Side-chain replacements in a nanobody designed against a NIPSNAP protein

The target is a NIPSNAP protein from Gracilibacillus orientalis.

Target sequence: MIYRRKMYNVDPSILDDFNEHFNKTLLPTQLKYGSRLVGRWMTKKDNGIMEIFAIWEYDNYENYEIIENKVKSDEEHVKRVQNWHKKNGWKRKTQRNIL

Starting nanobody, numbered sequentially along the chain: QVQLQESGGGLVQAGGSLRLSCAASGSISNILIMGWYRQAPGKQRELVAHSTDDGITNYADSVKGRFTISRDNAKNTVYLQMNSLKPEDTAVYYCNAFKLNNDLRPDNYWGQGTQVTVSS

Predicted starting complex, target first:
């Protein structure tokens, strides 16, 4: 078993849109190709930025790489991600990009 | 890597006009948004205008009706036509490119900035 931790710093002004994007786009595609979600958590930092992190489970590194290649090759998924960022993602005020 | 080359800044009298240009080079595929931010002394960098790769534009309220952004996707170049300039428009203007990398991770690239000074 291997675990991947993903961490995001999210401006509060786009938090609801990001959570919707996760639930409607990111999560379904990951599940479709075999990623397993252990959990997803959010905390508010002192500067008002929302820290979101998720832990994903995979059988091994080879399985993780196969799944990620399938996700990146899903053209409909890639288009949905691009469209979301054109609408919402440019509004980020943090210096750190985490995806 | 994306490199951004800005031009067109300078000194102009209030009521005047300037046109800024910014050309992107390097790994320029999948630049989703190009645009302009500005930073006046003692202030945070703020959006002025941007254009998506499919032609959607957005403007700061303070520049609507005075500034026009345009984009040439074939040249990966963005332009900012600034009309009816005010002293309050005095700032360093930064070109910005917003791109998704191979991992679908957003990255921002910035130009060096060009000074715009509007005298009364």
């Amino acid at each position: 078993m291997i675990y991947r931790r993903k961490m995001y710093n999210v401006d509060p002004s786009i938090l609801d849109d990001f959570n919707e994007h996760f639930n409607k786009t990111l999560l379904p595609t990951q599940l479709k190709y075999g990623s397993r979600l252990v959990g997803r958590w959010m905390t508010k930092k002192d500067n008002g930025i929302m820290e979101i992190f998720a832990i994903w489970e995979y059988d091994n590194y080879e399985n993780y790489e196969i799944i990620e290649n399938k996700v990146k090759s899903d053209e409909e998924h890639v288009k949905r991600v691009q469209n979301w960022h054109k609408k919402n993602g440019w509004k980020r005020k943090t210096q750190r990009n985490i995806l | 890597q994306v490199q951004l080359q800005e031009s067109g800044g300078g000194l102009v009298q209030a009521g005047g006009s300037l046109r800024l240009s910014c050309a992107a080079s390097g790994s320029i595929s999948n630049i989703l948004i190009m645009g302009w931010y500005r930073q006046a002394p003692g202030k945070q960098r703020e959006l002025v205008a941007h254009s998506t790769d499919d032609g959607i534009t957005n403007y700061a309220d303070s520049v609507k009706g005075r500034f026009t952004i345009s984009r040439d996707n074939a040249k990966n170049t963005v332009y900012l036509q600034m009309n009816s300039l005010k002293p309050e428009d005095t700032a360093v203007y930064y070109c910005n490119a917003f791109k998704l990398n191979n991992d679908l991770r957003p990255d921002n690239y910035w130009g060096q900035g060009t000074q715009v000074t509007v005298s009364s």

Every structure and every effect on binding described here comes from computation, not experiment.

The first variant, H50V in CDR2, is predicted to bind better than the starting nanobody. His50 packs against target Trp90, and valine keeps that contact with a smaller, nonpolar side chain that may suit the indole ring better. The pose also shifts. Binder Asn58 reaches Trp90, and binder Arg105 forms hydrogen bonds to target Tyr8 and the backbone of target Met7. Meanwhile, binder Ile33 leaves Trp90 and binder Phe98 leaves target Gly89. The benefit may therefore be partly indirect. This variant becomes the parent sequence.

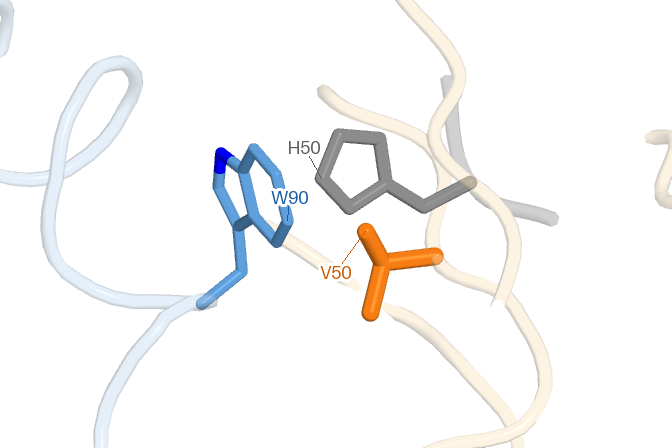
H50V beside target Trp90, with the old side chain in gray, the new one in orange and the target in blue. These views use one predicted model apiece and draw its polar contacts as dashes; the text goes by what most predictions agree on, which may be fewer bonds.

Combining D53L in CDR2 with L100K in CDR3 gives a variant predicted to bind far worse, with no reliable bound arrangement. In the parent sequence, Asp53 forms a salt bridge with target Lys86, and Leu100 rests on target Val81, Gln82 and His85. Leucine cannot make that salt bridge, while lysine brings charge to a packing site. Either could be responsible, and both are discarded.

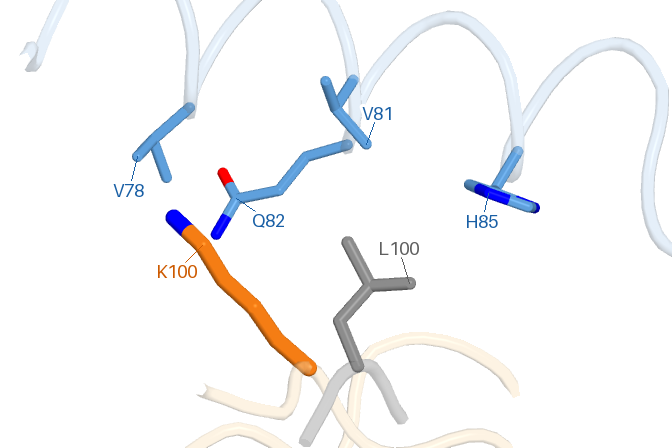
L100K overlaid on the parent pose, with target Val78, Val81, Gln82 and His85.

With D54Y in CDR2 and P106Q in CDR3, the nanobody is predicted to bind far worse, and its position on the target becomes uncertain. Asp54 also pairs with target Lys86, and tyrosine lacks its negative charge. Pro106 packs against target His85, and glutamine would remove the ring that restrains the backbone there. The effects cannot be separated, and neither replacement is kept.

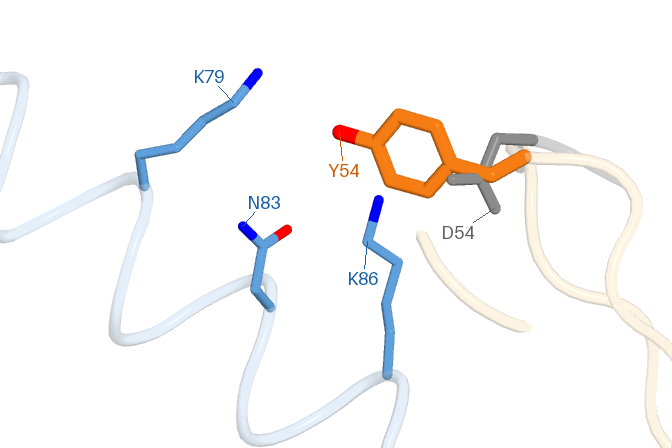
D54Y overlaid on the parent pose, with target Lys79, Asn83 and Lys86.

The single replacement L100F is predicted to bind worse. Phenylalanine touches the same target residues as leucine, Val81, Gln82 and His85, but the hydrogen bond from binder Arg105 to target Tyr8 disappears. Perhaps the larger, flat ring fits this helical surface less well and disturbs the rest of CDR3. Leu100 stays.

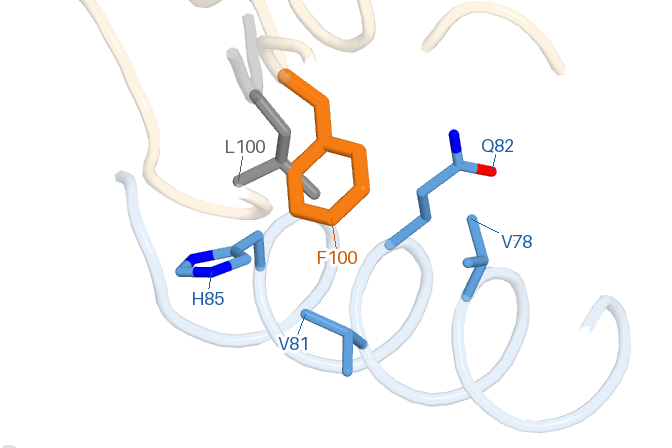
L100F with target Val78, Val81, Gln82 and His85.

A variant carrying only D103L in CDR3 is predicted to bind far worse and cannot be placed with confidence. Asp103 forms a salt bridge with target Lys72 in the parent sequence. Leucine is similar in shape but uncharged, which suggests that the carboxylate helps hold this loop on the target. The aspartate is retained.

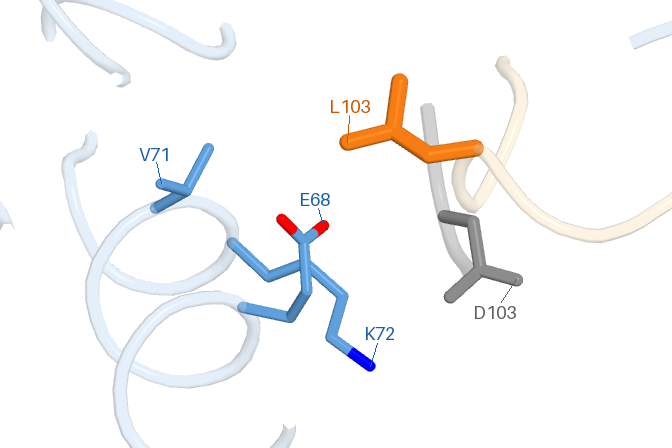
D103L overlaid on the parent pose, with target Glu68, Val71 and Lys72.

Together, D53G, F98M and L104I are predicted to make the nanobody bind far worse, leaving no dependable model of the complex. Glycine removes the side chain that pairs with target Lys86. In CDR3, methionine replaces a ring lying against target His85, and isoleucine moves the branch point of a side chain fitted against target Val78 and Val81. No single replacement can be blamed, and the parent sequence stands.

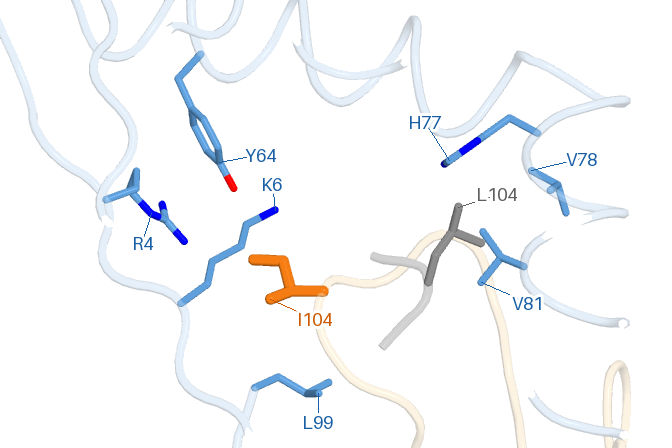
L104I overlaid on the parent pose, with target residues including His77, Val78 and Val81.

The variant with T52D, N58M and D103Y is predicted to bind far worse, again without a settled pose. In the parent sequence, Thr52 packs on target Lys86, Asn58 on target Trp90, and Asp103 pairs with target Lys72. Losing the acid at 103 could be enough, judging from D103L, so little can be learned about the two CDR2 replacements. All three are dropped.

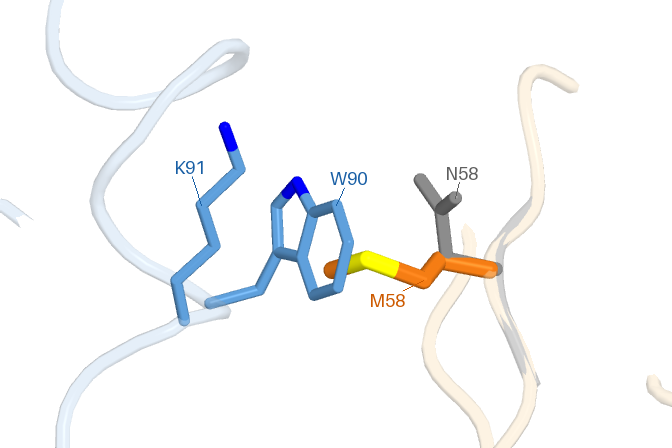
N58M overlaid on the parent pose, with target Trp90 and Lys91.

Pairing F98M with N108D, both in CDR3, yields a variant predicted to bind better. Met98 keeps the packing on target His85. Asn108 had a hydrogen bond to target Arg92, whereas Asp108 has no persistent contact in this model, although its charge suits that basic neighborhood. Elsewhere, binder Tyr37 gains a hydrogen bond to the backbone of target Trp90, and the backbone of binder Asn102 gains one to target Lys72. The bond from binder Arg105 to target Tyr8 is lost. Neither replacement can take sole credit, and both enter the parent sequence.

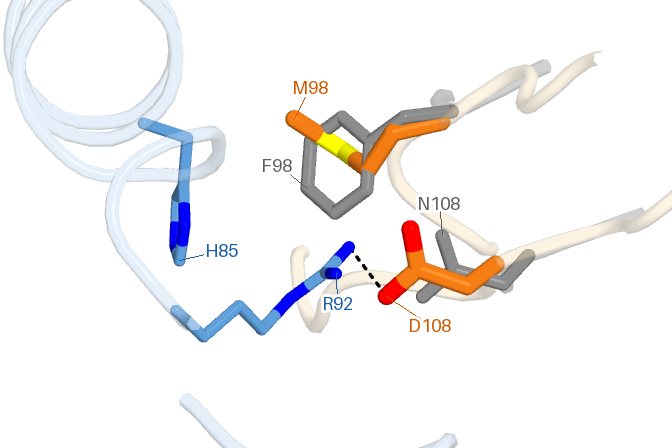
F98M and N108D with target His85 and Arg92.

The combination of M34I in CDR1 with D103E and R105V in CDR3 is predicted to bind better. Position 34 has no lasting target contact before or after. In the current parent sequence, Asp103 pairs with target Arg4 and sits near the like charge of target Glu68. The longer glutamate keeps both features, while also packing on target Lys6 and hydrogen-bonding to target Tyr64. Val105 gives up arginine's hydrogen bond to the backbone of target Met7, but still packs on Tyr8 and now on Lys6. Removing a positive charge near that lysine may help.

Nearby, binder Leu104 gains contact with target Val81 as binder Leu100 loses it, binder Pro106 reaches Tyr8, and the backbone bond from binder Asn102 to target Lys72 disappears. Closer packing on the target's strand is a plausible explanation, though no replacement is isolated. All three pass into the parent sequence.

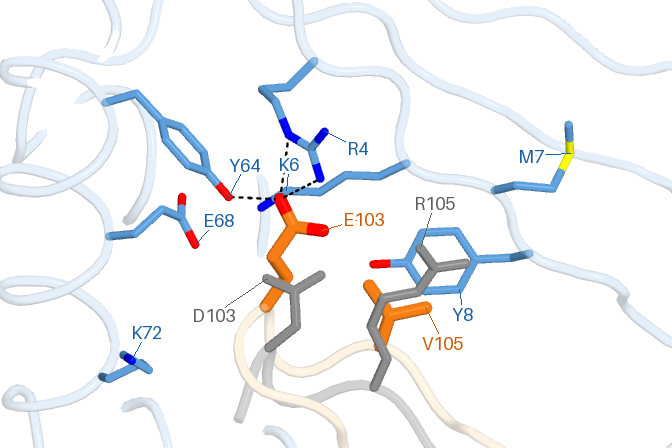
D103E and R105V with target Arg4, Lys6, Met7, Tyr8, Tyr64, Glu68 and Lys72.

Introducing N30R in CDR1 and N101D in CDR3 leaves predicted binding about the same. Neither position holds a steady contact with the target before or after, so the new charges apparently find no partners. The parent sequence is unchanged.

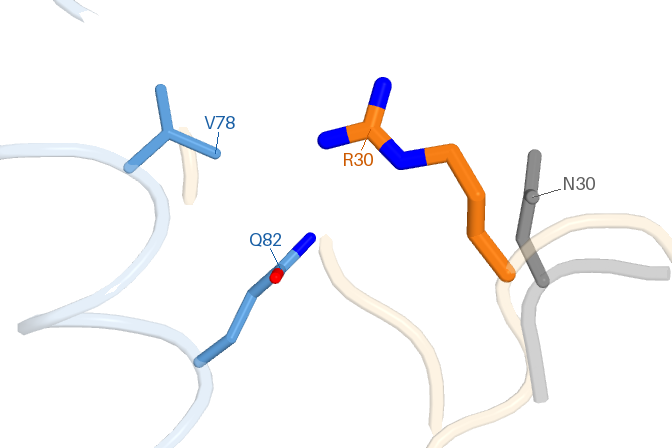
N30R with target Val78 and Gln82.

On its own, N30R is predicted to bind about as well as the parent sequence. Arginine, like asparagine, stays clear of the target, which makes it unlikely that the preceding variant hid two opposing effects. Asn30 remains.

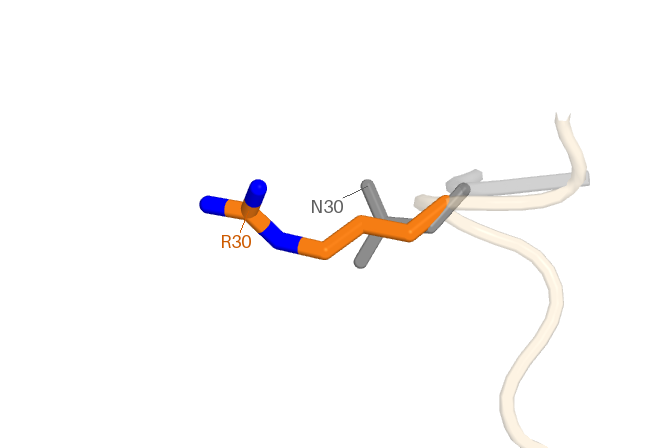
N30R, with no target residue close enough to be drawn.

A variant with N30R, N101D and N102D shows no real change in predicted binding. Positions 30 and 101 remain out of contact. Asn102 grazes target Glu68 and Lys72, and aspartate grazes only the lysine, forming no salt bridge. Binder Asn96 gains packing on target Lys93, and binder Glu103 on target Arg4, without evident benefit. The variant is set aside.

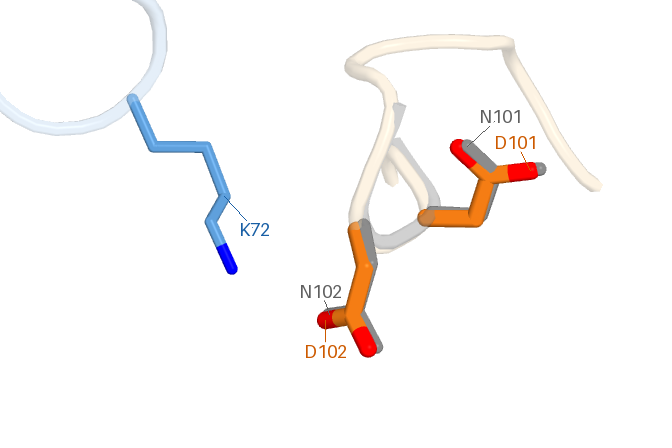
N101D and N102D with target Lys72.

With P106E alone, the nanobody is predicted to bind far worse. Proline packs on target Tyr8 and His85. Glutamate loses Tyr8 but keeps His85, adding a hydrogen bond to it and a salt bridge to target Lys93. Those attractive-looking interactions evidently do not compensate. Proline's compact ring and backbone restraint may matter more, which would also fit the earlier variant containing P106Q. Pro106 is kept.

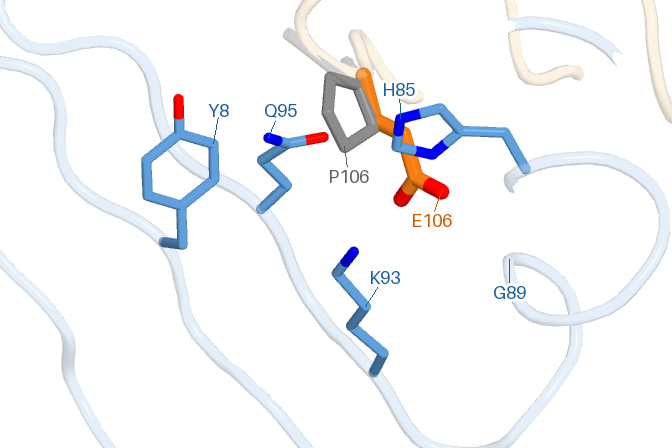
P106E with target Tyr8, His85, Gly89, Lys93 and Gln95.

Predicted binding is essentially unchanged when I31L in CDR1 accompanies N102D. Neither side chain at 31 engages the target, and Asp102 only brushes target Glu68 and Lys72, as asparagine does. Binder Asn96 picks up target Lys93 and binder Leu100 regains target Val81, apparently to little effect. Neither replacement is adopted.

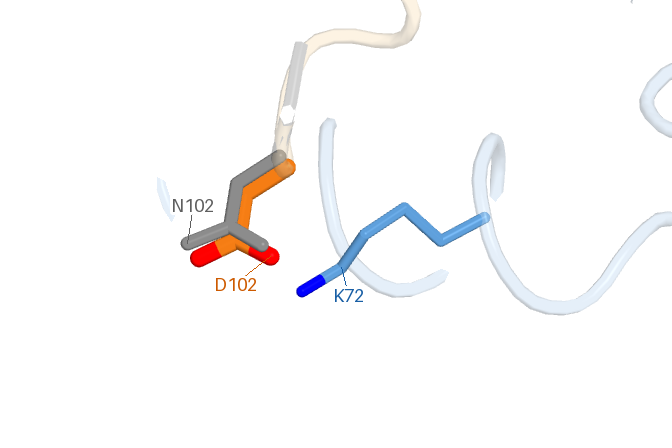
N102D with target Lys72.

The pair L32D in CDR1 and V50W in CDR2 is predicted to bind far worse, and no convincing pose emerges. Leu32 packs on target Gln82, and aspartate would put a charge into that contact. Val50 sits against target Trp90, where a much larger ring may not fit. Crowding would agree with the earlier preference for valine over histidine, but the two replacements cannot be disentangled. The parent sequence stands.

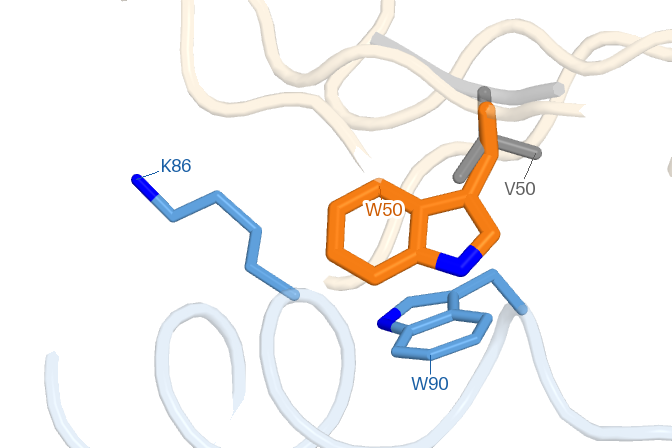
V50W overlaid on the parent pose, with target Lys86 and Trp90.

The N102W variant is predicted to bind about the same as the parent sequence. Where asparagine scarcely meets the target, tryptophan packs on target Tyr64, Glu68 and Lys72. Binder Glu103 also gains packing on target Arg4, and binder Trp110 on target Arg96. The contacts do not explain why this brings no gain, though covering charged, exposed side chains may offer little. Asn102 stays.

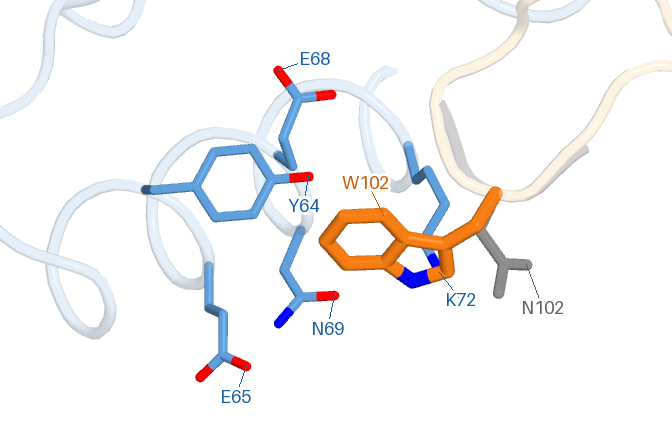
N102W with target Tyr64, Glu65, Glu68, Asn69 and Lys72.

Removing a side chain with L100G gives a variant predicted to bind far worse. Leucine packs on target Gln82 and His85, while glycine hardly reaches Gln82. The pose shifts, binder Thr52 leaves target Lys86, and binder Glu103 loses its salt bridge to target Arg4 and its packing on target Lys6. Taken with L100F, this suggests that a leucine-sized side chain helps seat the wider interface. Leu100 is retained.

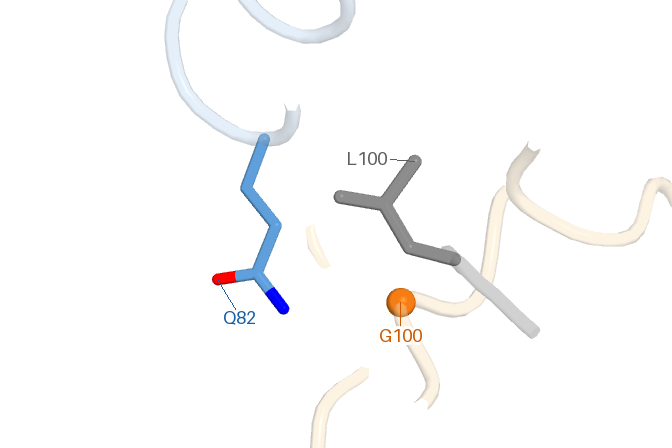
L100G with target Gln82, the parent nanobody overlaid on the new pose.

Combining N30R, I31L and N102D makes no appreciable difference to predicted binding. The CDR1 positions remain out of contact, and Asp102 only skims target Lys72. Binder Asn96 meets target Lys93 and binder Trp110 meets target Arg96, contacts that have appeared before without benefit. The parent sequence is kept.

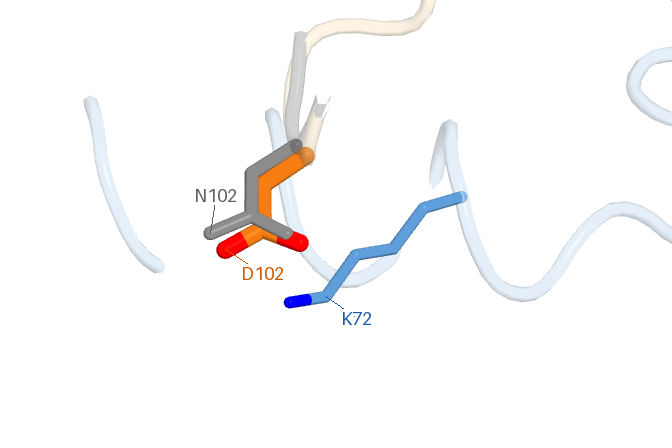
N102D, from the variant that also carries N30R and I31L, with target Lys72.

With V105E and D108E, the nanobody is predicted to bind about equally well. Valine packs on target Lys6 and Tyr8, whereas glutamate forms a salt bridge with Lys6 and both packs on and hydrogen-bonds to Tyr8. Asp108, which pairs with target Arg92 in this parent sequence, gives way to a glutamate that pairs with target Lys93. Binder Asn96, Leu100 and Trp110 gain packing, while binder Glu103, Leu104 and Pro106 lose some. Gains and losses may cancel, and neither replacement is carried forward.

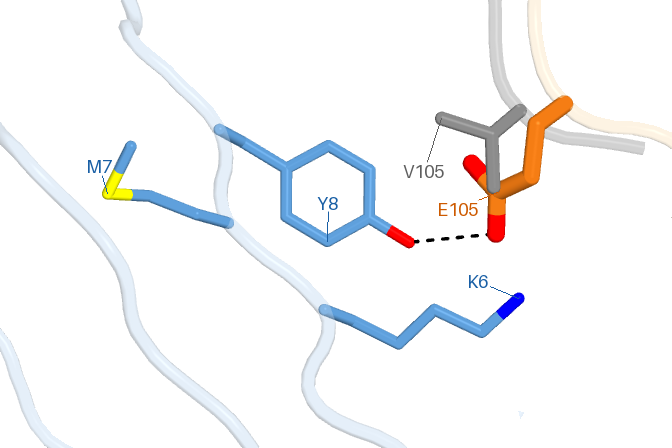
V105E with target Lys6, Met7 and Tyr8.

The best design overall carries M34I, H50V, F98M, D103E, R105V and N108D. It is predicted to bind far better than the starting nanobody, with a confidently modelled interface.

Final sequence: QVQLQESGGGLVQAGGSLRLSCAASGSISNILIIGWYRQAPGKQRELVAVSTDDGITNYADSVKGRFTISRDNAKNTVYLQMNSLKPEDTAVYYCNAMKLNNELVPDDYWGQGTQVTVSS

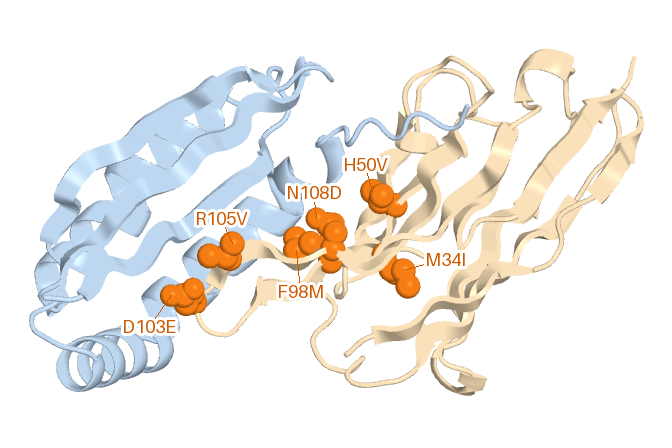
The final complex, with the target pale blue, the nanobody pale orange and the replaced side chains as orange spheres.

The predictions favor a binder that fits closely along the target helix bearing Val78, Val81, Gln82 and His85. Binder Leu32, Met98, Leu100, Leu104 and Pro106 cover this surface, and the evidence is clearest for leucine at 100 and proline at 106. Target Trp90 is surrounded by binder Ile33, Leu47, Val50 and Asn58, with a backbone hydrogen bond from binder Tyr37. A small nonpolar side chain is preferred at 50.

Around this packing, the predictions favor acids facing the target's basic residues. Binder Glu103 pairs with target Arg4, Asp53 and Asp54 with target Lys86, and Asp108 with target Arg92. The acid at 103 has the most direct support, since the others were changed only in combinations. At binder position 105, valine and glutamate both appear acceptable against target Lys6 and Tyr8.

The predictions argue against enlarging or removing Leu100, exchanging Pro106 for a polar residue, or making position 103 nonpolar. Less certainly, they discourage bulk at 50, charge at 32 and loss of the acids at 53 and 54. Binder positions 30, 31, 101 and 102 tolerate the replacements tried but offer no predicted gain, even when new contacts form.